Engineer: The target is a YdhG-like domain-containing protein: MEEVDEMTENKTQETSANVSKFVEEIEDEQKRQDAHRLIQLFSEETGHEPKMWGTAIIGFGHYHYKYASGHEGDAPPVGFSPRKAQISIYLSQPDDEKRAEKLSRIGKHKMGKGCLYIKKVADIDLTVLKELVQDSVNYIKETYPDKK

The starting minibinder is: GRAEREAALLRLADRVLETFERTMARSEANPDDDAEEPMDFFVAYGIYHALMAVIDRGLAEVAQ

Modelled complex:
Amino acid sequence: MEEVDEMTENKTQETSANVSKFVEEIEDEQKRQDAHRLIQLFSEETGHEPKMWGTAIIGFGHYHYKYASGHEGDAPPVGFSPRKAQISIYLSQPDDEKRAEKLSRIGKHKMGKGCLYIKKVADIDLTVLKELVQDSVNYIKETYPDKK
Amino acid sequence: GRAEREAALLRLADRVLETFERTMARSEANPDDDAEEPMDFFVAYGIYHALMAVIDRGLAEVAQ
């Protein structure tokens, strides 16, 4: 039997876990509605269906990275995680002046340690968020081009 | 020499991956924890990629 080692692996990877079930289990109604709205926005802007990454991350899209060191893996270009205190939003673009300019127009937010945090979708301008999502998608396409 | 620098960069890359995986395990164990943890998944992921990009550049320079 060769199954024993699976219990020791930490896998923050795309999973088959049901996104709809995860969202329905969010107790706060506003956060549940915000999650549905963000799923729609991210799906439309990326062209990808939502997928669970780990236990609490909803990601959109997929790319493979490989470093000269031999280390490699998979990641979503964009995603979000509805937490109790706030919603964490992941955007794969560089943290530069272009990103900062758009964030200055997005509305009420905090920058965490590399993440964008919002309390609720109503606090932000979704047109600006769409721009940031598309910027991240384009950045990933340029940085990790499809080898096919 | 070059071989020693290459080995050091590869060891650093291993430690970067190990730190990332440890941070991810902590984040997965406490998905509702938004205390003053210095890293959540997205922060850890961004730092991991930034460090790996620097290491890649160093490895390319050693190969020159």

Analyst: All structures and outcomes here are computed predictions, not measurements.

Engineer: Should I prioritize Asp14 to Leu, in the binder's first helix?

Analyst: No, predicted binding falls. The swap replaces a negative charge with a hydrophobic side chain, but neither design has a reliable placement on the target, so contacts cannot explain it.

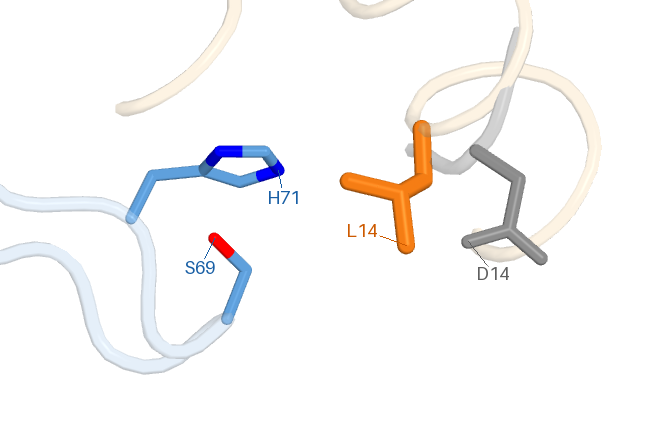
Asp14 to Leu near target Ser69 and His71, with the old binder overlaid on the new pose, the old side chain gray, the new orange and target residues blue. Dashes in these pictures mark polar contacts in a single prediction; a bond that most other predictions lack is treated as absent in the text.

Engineer: Does Asp34 to Glu, in the binder's loop, strengthen binding?

Analyst: No, modelled binding stays about the same. Glu extends the same charge, and the binder's position remains uncertain.

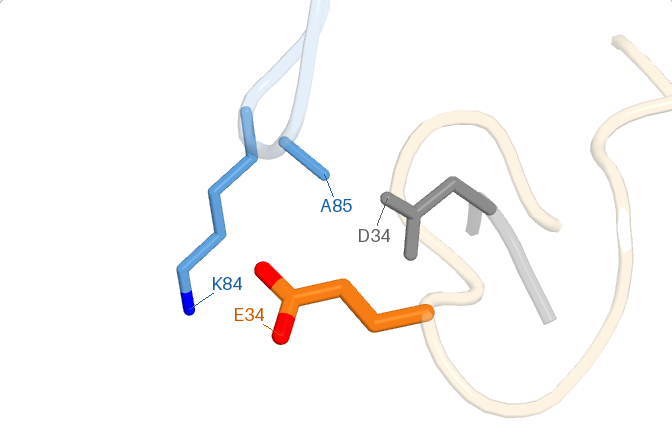
Asp34 to Glu with target Lys84 and Ala85.

Engineer: Is Tyr48 to Pro, in the second helix, an improvement or a liability?

Analyst: A predicted liability. There are no dependable contacts to compare, but proline lacks a backbone amide hydrogen and may disrupt the helix.

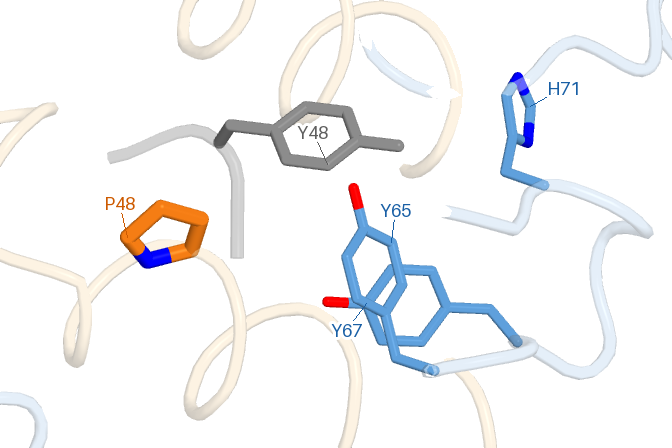
Tyr48 to Pro with target Tyr65, Tyr67 and His71.

Engineer: Is Phe41 to Ala, in that same helix, worth prioritizing?

Analyst: Not particularly; expected binding is essentially unchanged. With or without the ring, the binder has no well-defined position.

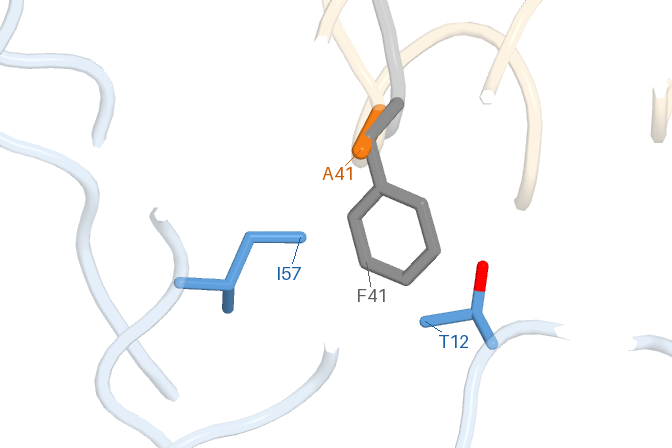
Phe41 to Ala with target Thr12 and Ile57.

Engineer: Does Met24 to Tyr, in the first helix, make binding stronger?

Analyst: No, the prediction is about the same. Exchanging a flexible side chain for an aromatic one leaves the placement unresolved.

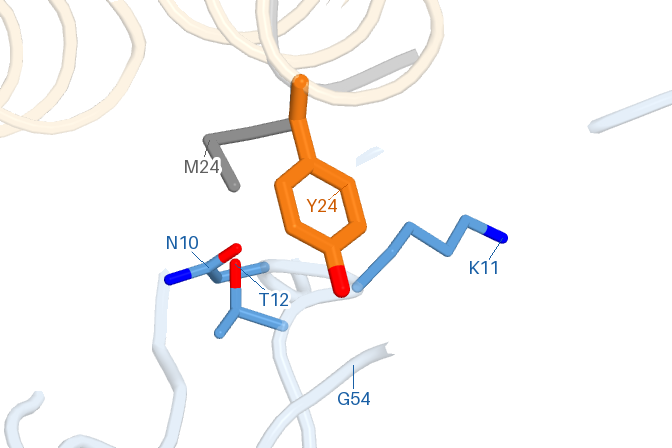
Met24 to Tyr with target Asn10, Lys11, Thr12 and Gly54.

Engineer: Do Asp14 to Gln and His49 to Asp, one in each helix, help or hurt together?

Analyst: They hurt predicted binding. A negative charge moves between helices, but without a trustworthy interface or separate variants, neither swap can be blamed.

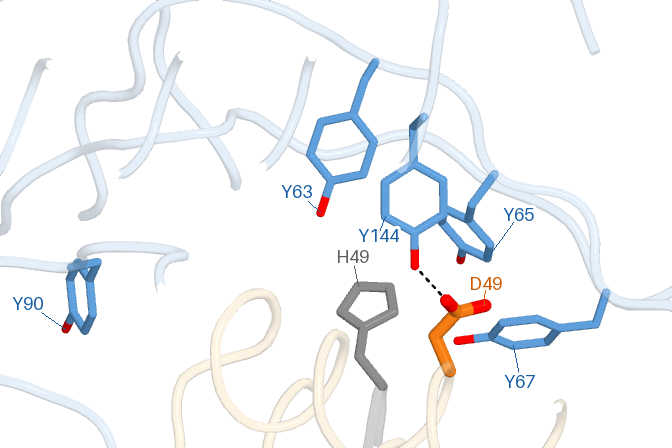
His49 to Asp with target Tyr63, Tyr65, Tyr67, Tyr90 and Tyr144.

Engineer: Should I prioritize Asp14 to Lys?

Analyst: No, computed binding falls. The charge is reversed, though what it faces is uncertain.

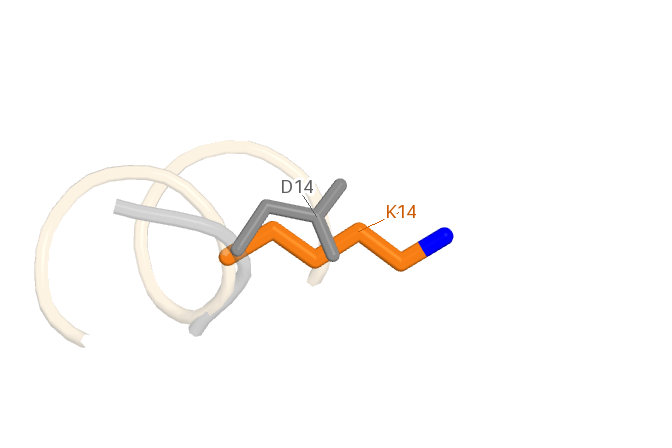
Asp14 to Lys, with the old binder overlaid on the new pose and no target residue close enough to draw.

Engineer: Does Asp14 to Ser strengthen binding?

Analyst: No, it is predicted to weaken, again without reliable contacts. Hydrophobic, positive and small polar replacements all fare worse, suggesting that the carboxylate matters.

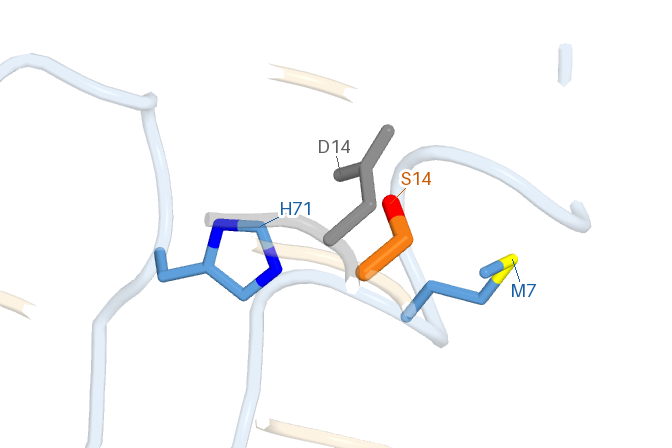
Asp14 to Ser with target Met7 and His71.

Engineer: Does Asp56 to Phe, late in the second helix, improve binding, or is it a liability?

Analyst: It's a predicted liability. A small acid becomes a bulky ring, but the placement is too uncertain to say why that hurts. The starting sequence remains the working design.

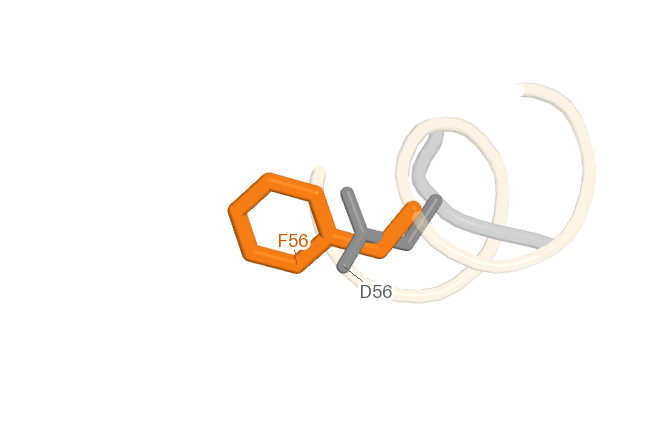
Asp56 to Phe, with the old binder overlaid on the new pose and no target residue within drawing range.

Engineer: Should I prioritize Tyr45 to Leu with Tyr48 to Lys, both in the second helix?

Analyst: Yes, predicted binding rises greatly, and this becomes the working design. The binder now has a well-defined position. Its Leu45 rests against target Tyr65, while its Lys48 hydrogen-bonds to that tyrosine and lies along both it and target Tyr67. Slimmer side chains may fit this aromatic strand better than two more rings, although neither swap can take the credit alone.

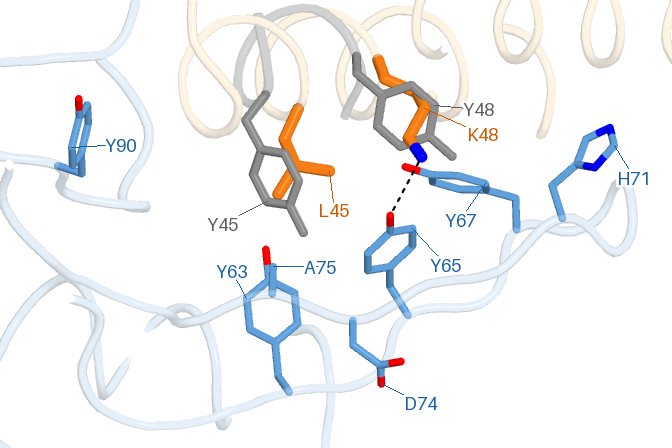
Tyr45 to Leu and Tyr48 to Lys with target residues including Tyr63, Tyr65, Tyr67 and His71.

Engineer: Does Phe42 to Met, early in the second helix, strengthen binding?

Analyst: Yes, modelled binding strengthens, and the swap is kept. Phe touches target Ile57, Pro76, Val78 and Tyr90, and Met retains all but Val78. Its flexible chain may settle more comfortably into this largely hydrophobic patch.

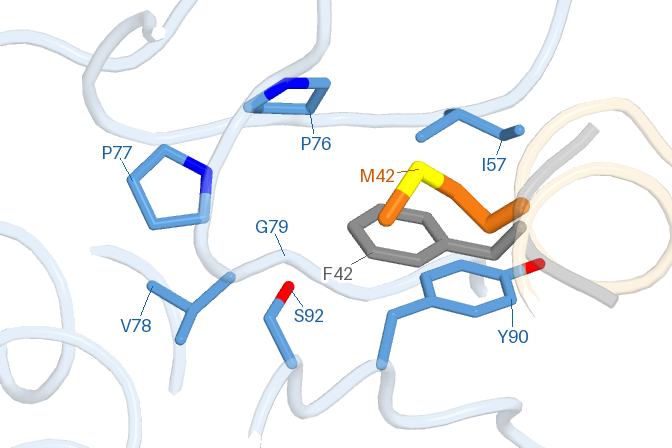
Phe42 to Met with target residues including Ile57, Pro76, Val78 and Tyr90.

Engineer: Is Asp33 to Gln in the loop, paired with Asp56 to Ile, an improvement or a liability?

Analyst: A large predicted liability. Binder Asp33 forms a salt bridge with target Arg83 and a backbone-to-backbone hydrogen bond with target Lys84, whereas neutral Gln only grazes Lys84. Ile56 still meets target Tyr67 and Ala68 but loses Asp's hydrogen bond to the Ala68 backbone. Binder Leu59 also loses contact with Ala68. Either swap could account for the drop.

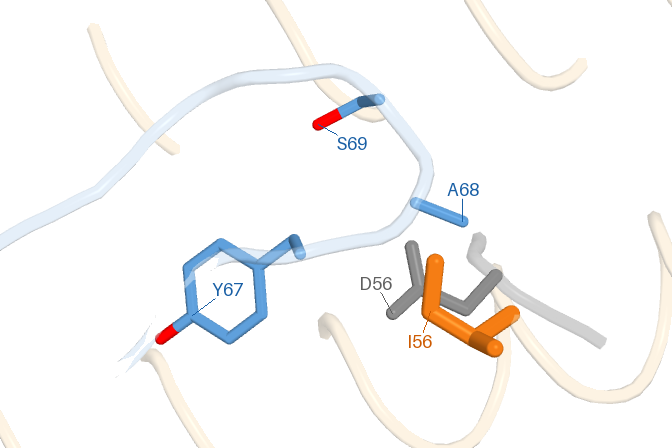
Asp56 to Ile with target Tyr67, Ala68 and Ser69.

Engineer: Does Phe41 to Asn deserve priority?

Analyst: No, expected binding falls sharply. Phe sits against target Thr12 and Ala75, while Asn merely brushes target Gly54 and Ile57. A new contact between binder Val43 and target Gly114 does not compensate. Since Ala was neutral in the starting design, the ring's packing may matter only once the binder is seated.

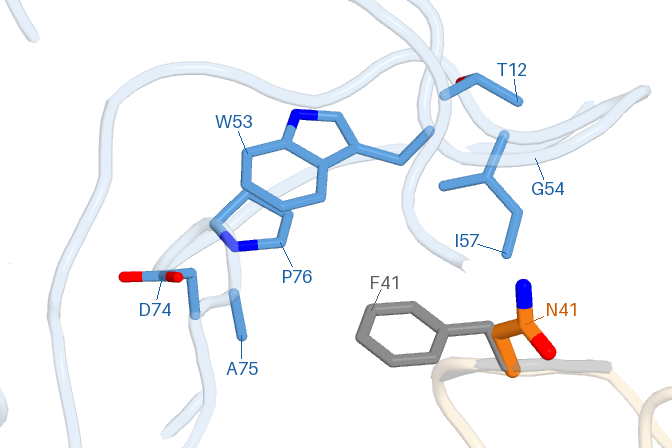
Phe41 to Asn with target residues including Thr12, Gly54, Ile57 and Ala75.

Engineer: Does Leu17 to Gln, in the first helix, strengthen binding?

Analyst: Yes, predicted binding strengthens, and Gln17 joins the working design. Both side chains lie against target His71, so the contacts don't explain the gain. An amide may simply suit that polar ring better.

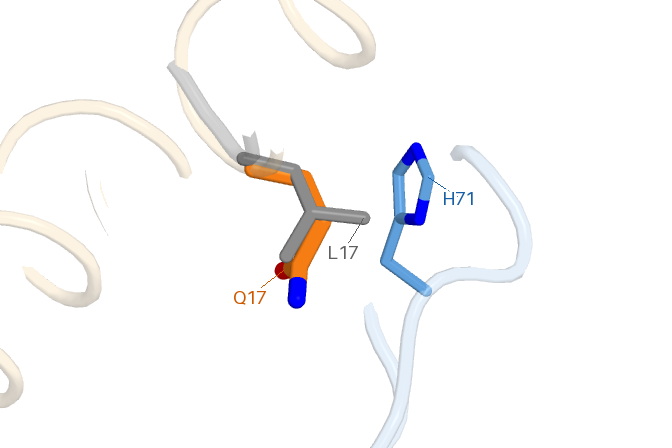
Leu17 to Gln with target His71.

Engineer: Do Phe41 to Trp and Asp56 to Val together help or hurt?

Analyst: They hurt modelled binding. In the current working design, Phe41 meets target Trp53 and Ala75; the larger ring keeps Trp53 but exchanges Ala75 for Ile57. Val56 touches target Ala68 but loses the backbone hydrogen bond and the contact with target Tyr67.

Elsewhere, binder Glu28 gains contacts with target Gly54 and Thr55, and binder Pro38 with target Tyr117. However, binder Asp34 loses its salt bridge to target Lys84, and binder Asp40 leaves target Ile57. The interface seems to shift, and the swaps' effects cannot be separated.

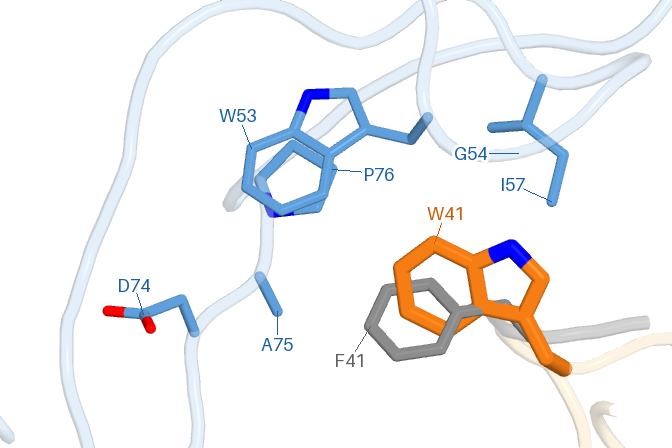
Phe41 to Trp with target residues including Trp53, Ile57 and Ala75.

Engineer: Should I prioritize the loop swaps Glu37 to Asn and Pro38 to Leu?

Analyst: No particular reason; computed binding is about level, so the working design stays. Glu37 rests on target Tyr117, while the shorter Asn only skims it and target Lys113. Leu38 keeps Pro's contact with target Arg83. Binder Asp34 loses its salt bridge and binder Glu36 its backbone hydrogen bond to target Gln86, so this loop appears to tolerate some rearrangement.

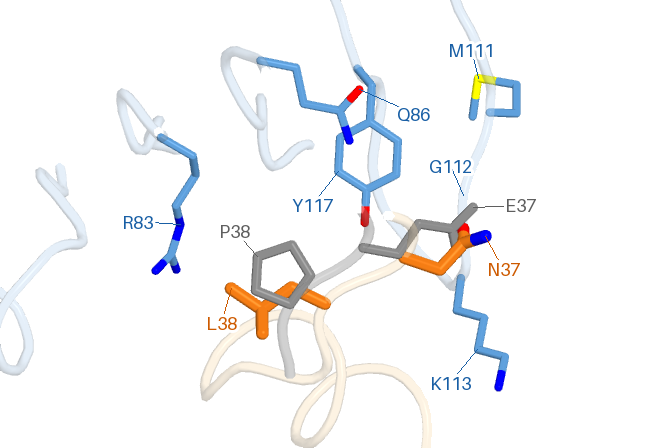
Glu37 to Asn and Pro38 to Leu with target residues including Arg83, Gln86, Lys113 and Tyr117.

Engineer: Does Ala63 to Arg, near the second helix's end, strengthen binding?

Analyst: No, predicted binding stays about the same, and Ala remains. It has no consistent partner, whereas Arg reaches the backbone of target Ala68 with a hydrogen bond, and binder Leu59 gains contact with target Ser69. Restraining a long, flexible side chain may offset those gains.

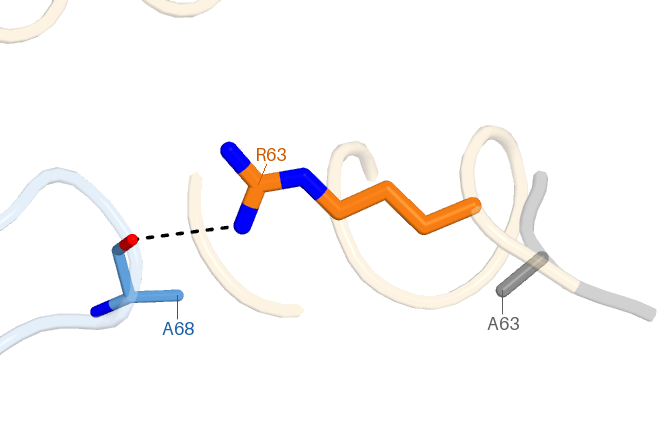
Ala63 to Arg with target Ala68.

Engineer: Is Lys48 to Trp an improvement or a liability?

Analyst: A severe liability in the prediction. Trp keeps the packing against target Tyr65 and Tyr67 and adds target His71, but loses the hydrogen bond to Tyr65. New contacts from binder His49 to target Tyr144 and binder Leu59 to target Ser69 don't rescue it. With Tyr and Pro also appearing here in poorer designs, the position plausibly prefers a slender chain with a charged, hydrogen-bonding tip.

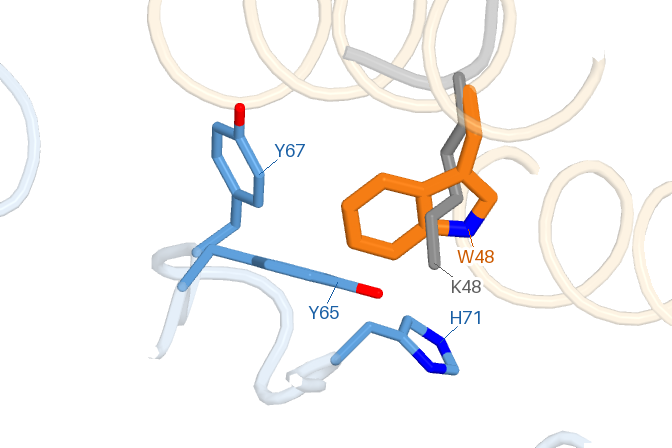
Lys48 to Trp with target Tyr65, Tyr67 and His71.

Engineer: Should I prioritize Phe41 to Thr with Asp56 to Val?

Analyst: No, expected binding falls. The small Thr gives up target Trp53 and Ala75 and scarcely reaches target Ile57. Val56 again touches target Ala68 without the hydrogen bond or the Tyr67 contact, and binder Asp34 loses its salt bridge. Either swap may be responsible.

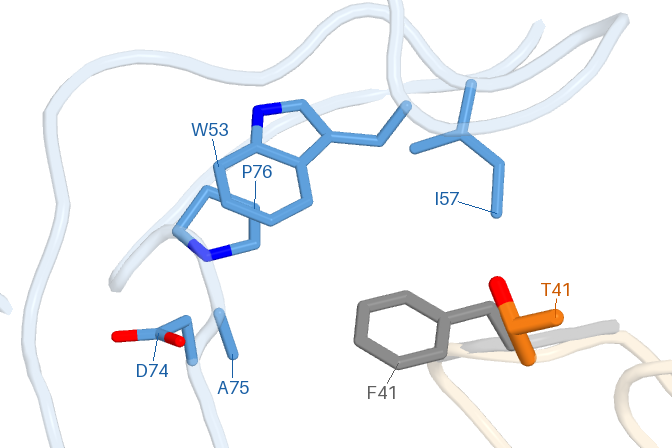
Phe41 to Thr with target residues including Trp53, Ile57 and Ala75.

Engineer: Which variant is best overall?

Analyst: The one carrying Leu17 to Gln, Phe42 to Met, Tyr45 to Leu and Tyr48 to Lys. It has a confidently modelled interface and far better predicted binding than the start: GRAEREAALLRLADRVQETFERTMARSEANPDDDAEEPMDFMVALGIKHALMAVIDRGLAEVAQ

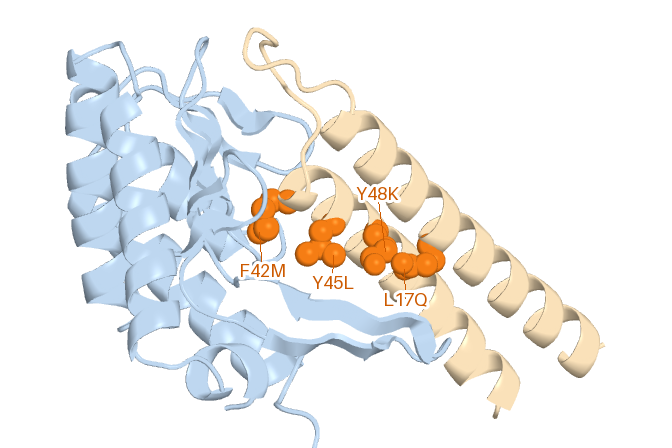
The final complex, with the target pale blue, the binder pale orange and side chains that differ from the start as orange spheres.

Engineer: What does this target want from a binder?

Analyst: The predictions favor a helix laid against target Tyr65 and Tyr67, with aliphatic binder Leu45 and Met52 for packing, and Lys48 and His49 adding hydrogen bonds. On the neighboring hydrophobic surface, they favor Phe at binder position 41 and flexible Met at 42.

Polar groups surround that core. Binder Asp14 and Gln17 meet target His71, and binder Asp56 hydrogen-bonds to the backbone of target Ala68. An acidic binder loop, with Asp33, Asp34 and Asp40, faces target Arg83 and Lys84.

The predictions argue against bulky rings or proline at binder position 48, small polar residues at 41 and replacing Asp14. Hydrophobic residues at 56 also look unfavorable, though that evidence comes mostly from paired swaps.